The target is the ribosome-associated translation inhibitor RaiA from Muribaculaceae, possibly a single domain of it, and the starting design is a helical minibinder of 81 residues. All structures and binding outcomes here are computational estimates, and none has been measured.

Target sequence: MEVKIQAIHFDIADKLVSFINKKAERLARHNVNISTVDVTLKVVKPETAMNKEALVKVAVPQQDDFVATKIADTFEEAIDLCLEAIERQLEKKKDRK

Starting design: SKEEAKAREAKLQIELEDLLNIAATGRKKLEAGKASEEDFKFIKGTAKRLIRLVKKLVKVSPEQRKEFNEFLKLVAKRAAQ

Predicted complex (target, then binder):
């Protein structure tokens, strides 16, 4: 499994990279066949509250990508919200098979 | 309750870390003289958000305070140009 991280217009801190890797590893432990977790982070409207956006895309071979976009006060919360949404999508696909 | 206040403070601390990380990139551009007008608009927004957040926090470490103050100094210097 590969983790790709992009921070738009800022240099991501090591602490946040570690947080993302840990969350992606947990997701992969509970959902076999994940090939890639792609995380894109940006700030929207830098002076406001609720301005940290995360876009998370999860690839599983032979399936369309599972995608979520969330905004929160912290990147960590936005990422957690994305992963919660993606876990619901992944669970839905299991029920079809 | 005391537990709820501690949880709120912990979340604000994470937001502060995120904002200081974003500010560090803006600081590098300001120090290098490479912040465009568009960059500076973004940097000013970050500064405004940081000021509001620091007012809400019960605890800001000496290291965080220093980083915050140094960033604001650079923003003010550029604004005066």

The binder's first helix lies across the target's F10, V43, K52 and the stretch from D73 to E76, with binder I22 in the middle of a largely hydrophobic patch. Along that helix, E17 and K28 form salt bridges with target K15 and D11, while D18, N21 and T25 hydrogen-bond to the target's backbone. The second helix brings F42, R49 and R52 against target V43 and the loop from P46 to A49.

Each step edits the binder and is compared with the reference, the best design up to that point.

What happens when R52->D reverses a charge on the second helix?

Result: The edit is predicted to be harmless, and the reference stays as it is. R52 hydrogen-bonds to the backbone of target E47, whereas the short aspartate makes no lasting contact. The salt bridge from binder E17 to target K15 also disappears. Neither interaction appears essential in this setting.

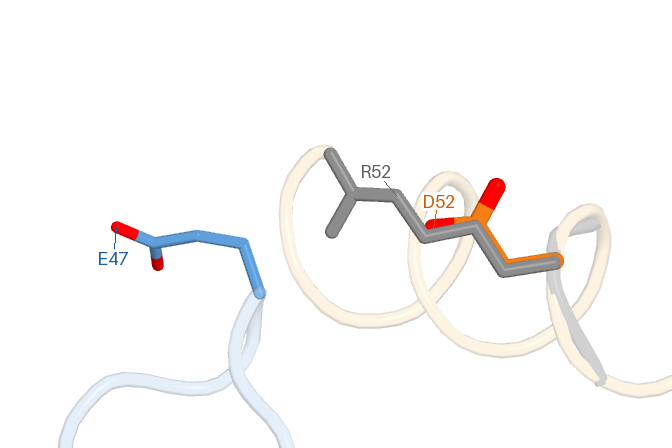
R52->D is shown with target E47, the old side chain in gray, the new one in orange and the target's residues in blue. The close-ups each come from a single predicted structure, whose polar contacts are dashed; the text follows the consensus of the predictions, so the two can differ.

How does the design fare with E17->Q + K48->R?

Result: It is far less likely to bind, by the model, and both edits are dropped. Glutamine removes the charge that pairs E17 with target K15, while K48, on the second helix, has no stable contact to lose. The variant cannot be placed reliably on the target. Blaming the salt bridge is tempting, but it also vanishes in the previous step at no cost, so the contacts leave the cause open.

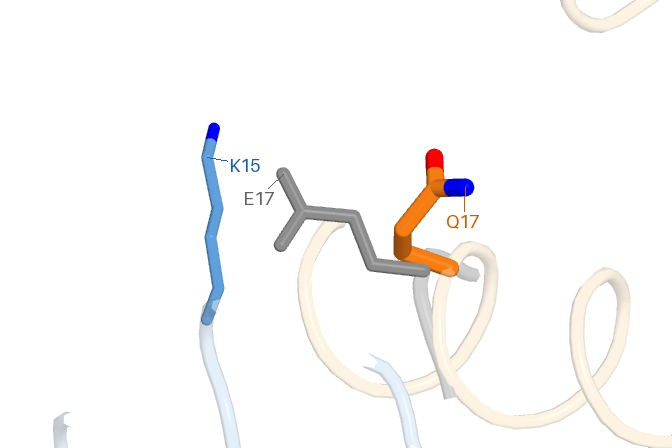
The E17->Q edit is shown with target K15.

What does D18->S do on the first helix?

Result: The variant underperforms badly in silico and is set aside. D18 rests against target F75 and hydrogen-bonds to its backbone, despite the nearby negative charge of target E76. With serine, no dependable binding arrangement emerges. A small hydroxyl group is probably a poor substitute for a carboxylate as an acceptor for that backbone.

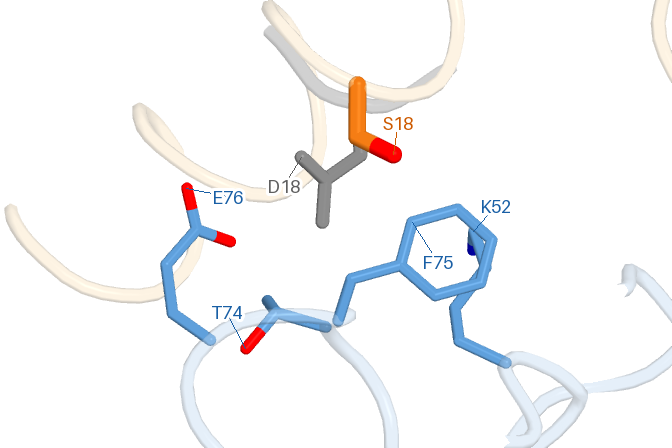
D18->S appears with target K52, T74, F75 and E76.

And E15->S, one turn earlier on the same helix?

Result: This design is far inferior by the score, so E15 stays. The glutamate lies against target D73, putting like charges close together. Serine should relieve that repulsion, yet the model no longer settles on a position for the binder. The longer side chain may supply useful contact, or glutamate may support the helix better than serine does.

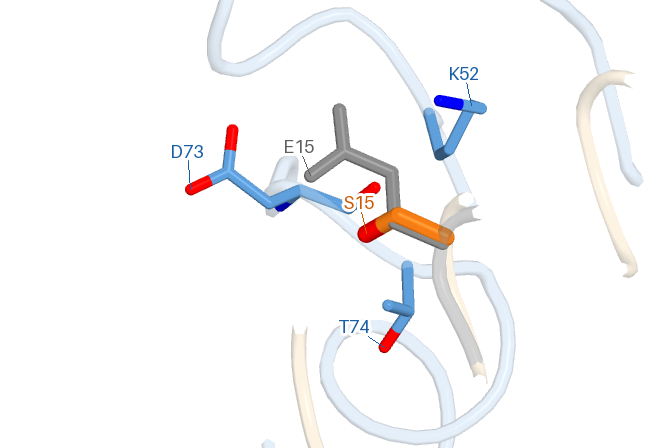
E15->S is overlaid on the earlier design's pose, with target K52, D73 and T74.

What is the effect of R49->K on the second helix?

Result: The edit is predicted to be harmful and is not kept. R49 lies along the target loop at E47, T48 and A49, and with lysine the binder's placement becomes uncertain. Since the positive charge is preserved, the loop seems to favor something else about arginine, perhaps its reach or its broad, flat guanidinium group.

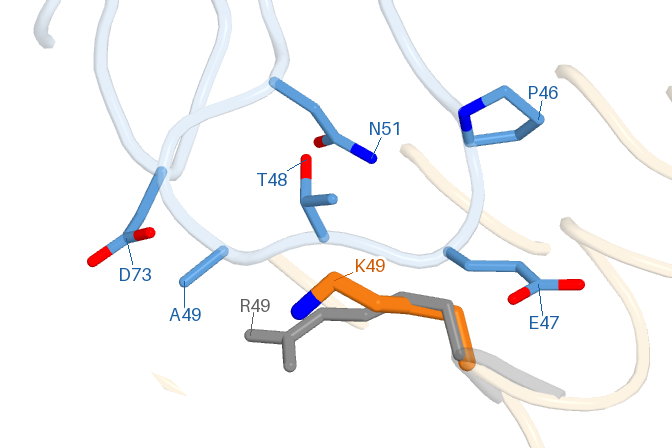
R49->K is drawn with target P46, E47, T48, A49, N51 and D73.

How does D18->I compare with the reference?

Result: By the model, it is much less likely to bind, and the aspartate remains. Isoleucine could in principle suit the ring of target F75, but its side chain cannot take over the hydrogen bond to that residue's backbone. No convincing complex is found. Together with serine, this suggests that the position needs specific polar chemistry.

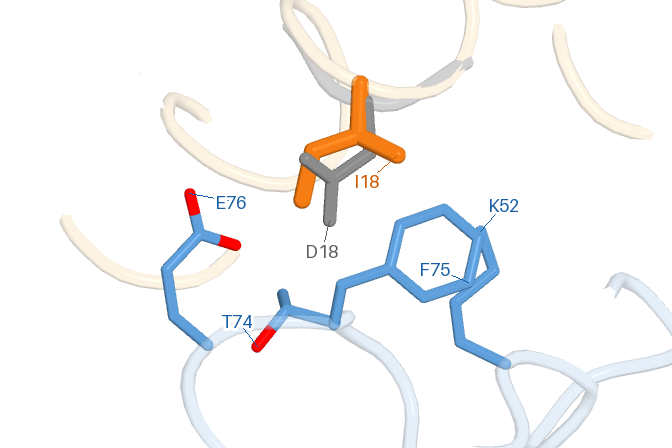
D18->I is laid onto the earlier design's pose, beside target K52, T74, F75 and E76.

What comes of D18->Y + F42->K, one edit on each helix?

Result: The pair is predicted to be very harmful and is discarded. Tyrosine puts a bulky ring where D18 meets the backbone of target F75. Lysine puts a charge where F42 covers the nonpolar V43 and P46 of the target. The variant has no well-defined fit, and either edit could be responsible.

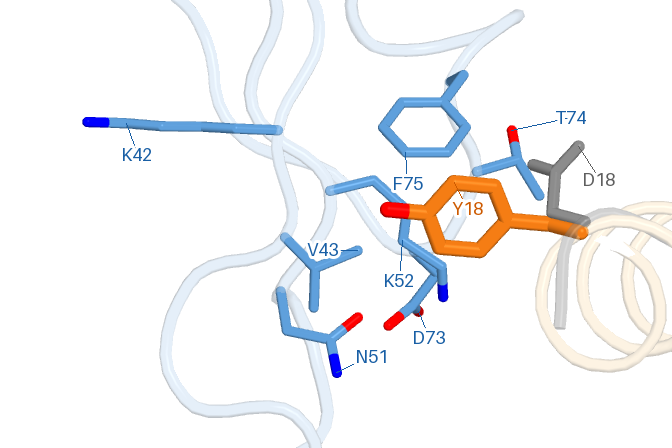
D18->Y is superimposed on the earlier design's pose, with target K42, V43, N51, K52, D73, T74 and F75.

What about L19->M on the first helix?

Result: The variant strongly outperforms the reference in silico and takes its place, so M19 is carried forward. Leucine and methionine both lean on target K52. Elsewhere, binder I22 loses touch with K52 and binder E17 loses its salt bridge to target K15, so the contacts do not explain the gain. One possibility is that the flexible, unbranched methionine fits better along the hydrocarbon part of the lysine.

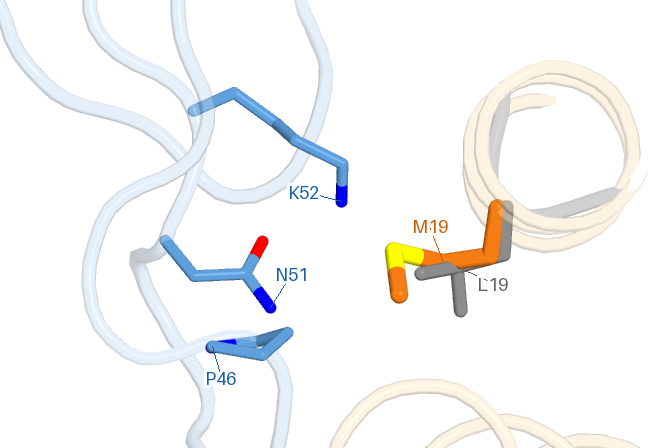
L19->M is shown with target P46, N51 and K52.

How does T46->V turn out on the second helix?

Result: It is inferior by the score, and the threonine is retained. T46 only grazes target P46, whereas valine, similar in shape but with a methyl for the hydroxyl, sits against the proline. The added contact does not account for the decline, and it shows that more hydrophobic contact need not improve a prediction.

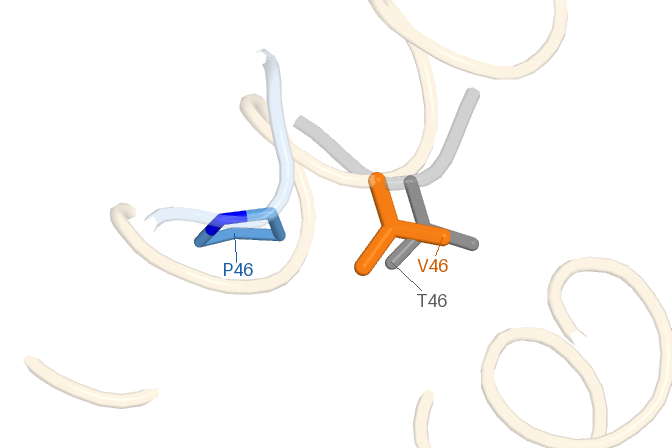
T46->V is pictured next to target P46.

What follows from the charge reversal D18->K?

Result: The design becomes far less likely to bind, by the model, and the edit is rejected. Lysine might pair with target E76, but it cannot accept a hydrogen bond from the backbone of target F75 as aspartate can, and it brings a positive charge near target K52. The complex is left unresolved. The backbone bond seems to matter more than avoiding like charge at E76.

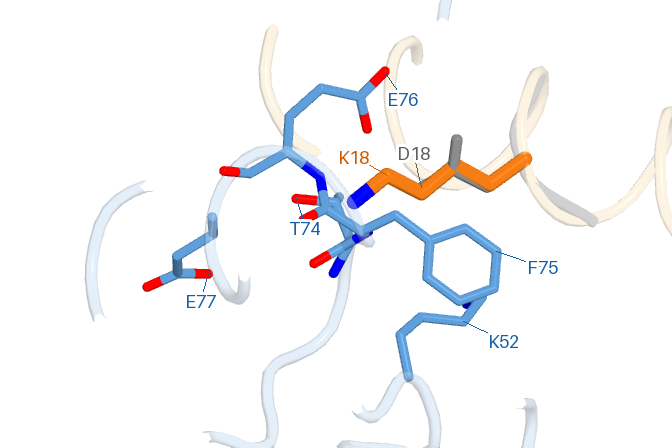
D18->K is overlaid on the earlier design's pose, with target K52, T74, F75, E76 and E77.

What does the model make of I22->A?

Result: It predicts serious harm, so the reference is unchanged. I22 nestles among target F10, V43 and F75, and with alanine there is no trustworthy placement of the binder. A lone methyl group probably leaves too much of this hydrophobic patch unfilled.

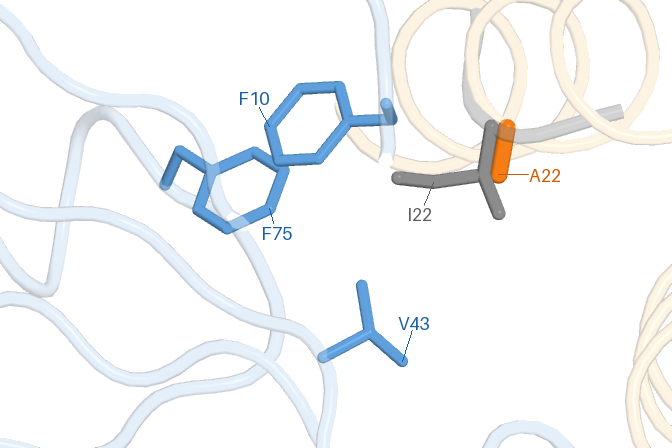
I22->A is laid onto the earlier design's pose, among target F10, V43 and F75.

Where does R49->D + R52->F leave the design?

Result: It underperforms by a wide margin in silico, and neither edit is kept. R49 runs along target E47, T48 and A49, while R52 has no persistent contact in the current reference. The variant's position on the target is uncertain. A short, acidic side chain facing E47 is the likelier culprit, given that even lysine falls short there, but the phenylalanine is not tested alone.

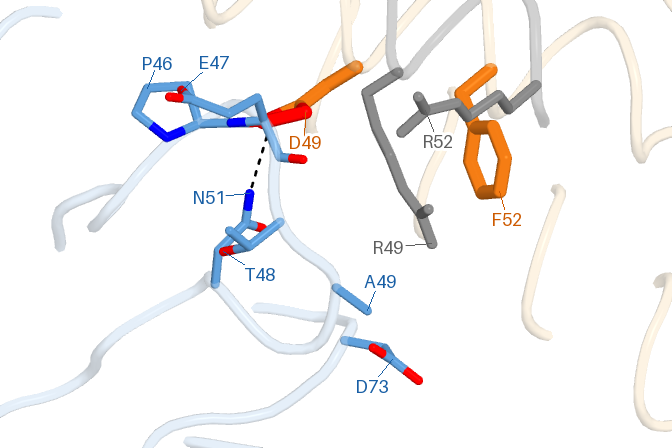
R49->D + R52->F is shown with target P46, E47, T48, A49, N51 and D73.

How does the isomer swap I22->L fare?

Result: It is about level by the score, and the reference keeps isoleucine. Leucine still meets target F10 and V43 but no longer touches F75, and binder D18 gains contact with target K52. The patch appears to tolerate a different shape as long as enough nonpolar bulk remains.

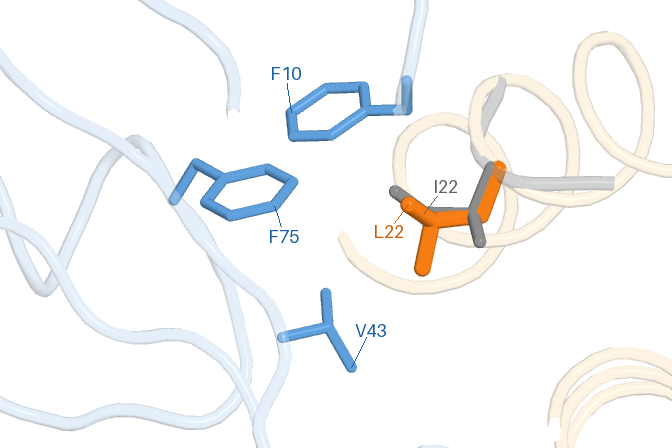
I22->L is drawn with target F10, V43 and F75.

What happens with F42->H + R49->E, both on the second helix?

Result: This variant is much less likely to bind, by the model, and is abandoned. Histidine offers a smaller, more polar ring to target V43 and P46, and glutamate replaces arginine beside the acidic target E47. No reliable arrangement is found. Both edits plausibly weaken this helix's fit, though their shares cannot be separated.

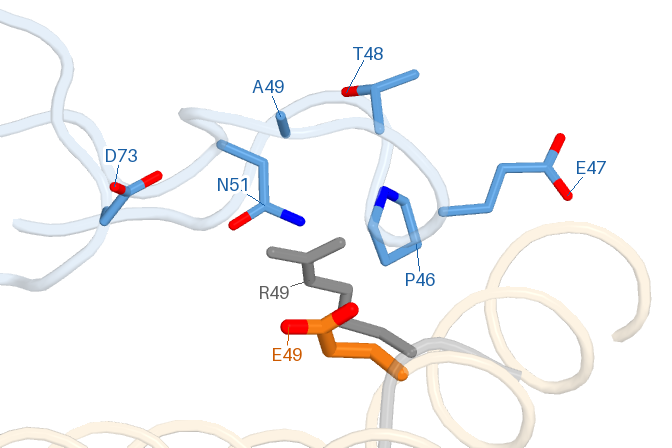
The R49->E edit appears with target P46, E47, T48, A49, N51 and D73.

What is the outcome of E15->K + R49->M?

Result: The combination is far inferior by the score and is not adopted. Lysine at binder position 15 could turn the like-charge contact with target D73 into an attraction, and methionine keeps a long side chain for the E47 to A49 loop. Even so, the model cannot place the variant with confidence. Both positions also suffer when edited alone, so neither edit can be singled out.

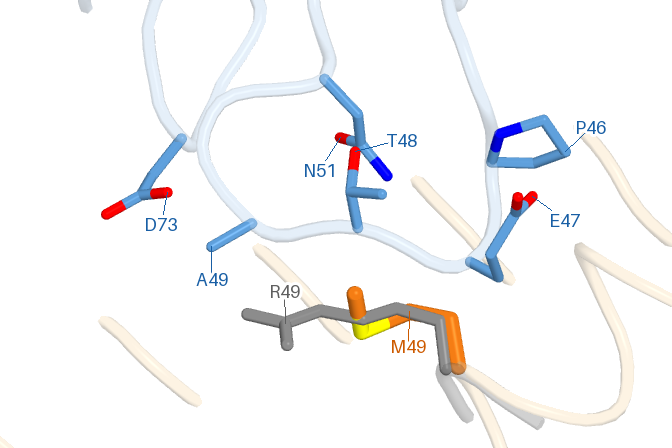
The R49->M edit is shown with target P46, E47, T48, A49, N51 and D73.

What does D18->E + I22->V do on the first helix?

Result: The pair is predicted to be helpful, and the variant becomes the reference. E18 keeps the contact and backbone hydrogen bond with target F75, still near E76, and now also touches T74 and forms a salt bridge with K52. V22 holds target F10 and V43 but gives up F75.

Elsewhere, binder M19 reaches target V43, T25 touches target H9 and E17 regains its salt bridge with target K15, while N21 loses its bond to the backbone of target A13. The longer carboxylate and smaller hydrophobe may complement each other, but neither is tested alone.

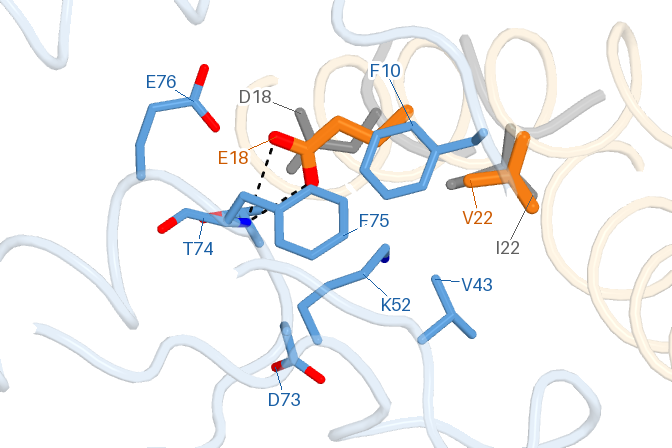
D18->E + I22->V is drawn with target F10, V43, K52, D73, T74, F75 and E76.

The best design overall carries D18->E + L19->M + I22->V. It is far superior to the start by the score, and its interface is predicted with confidence.

Final design: SKEEAKAREAKLQIELEEMLNVAATGRKKLEAGKASEEDFKFIKGTAKRLIRLVKKLVKVSPEQRKEFNEFLKLVAKRAAQ

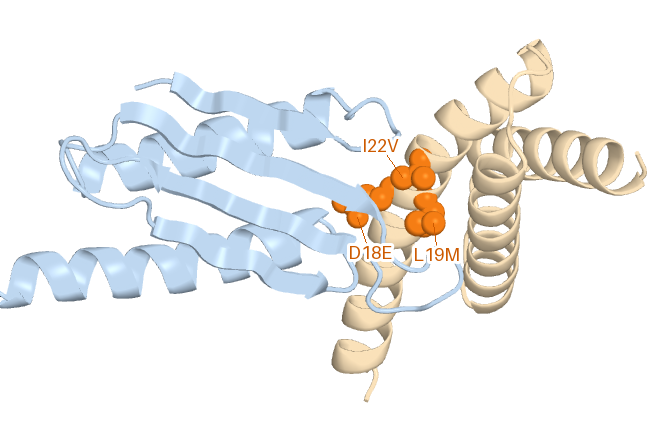
The whole final complex is shown with the target in pale blue, the binder in pale orange and the side chains that differ from the start as orange spheres.

What, then, does this target want from a binder?

On the first helix, the predictions favor a carboxylate at position 18 for the backbone of target F75, methionine at 19 against target K52, and a branched hydrophobe larger than alanine at 22 over target F10 and V43. Glutamate at 18, tested only with valine at 22, also pairs with K52. Around this core, the best design has N21, T25 and K28 engaging target D11, and K11 forming salt bridges with target D73 and E77, though none of these positions is varied.

On the second helix, the predictions favor arginine at 49 along the E47 to A49 loop, and threonine over valine at 46. F42 covers target V43 and P46 and looks worth keeping, although it is only ever edited alongside another residue. Position 52 appears more forgiving.

The predictions argue against losing the acid at 18, shrinking 22 to alanine or replacing R49. They also caution against removing E15 or D18 merely because each sits near a like charge on the target.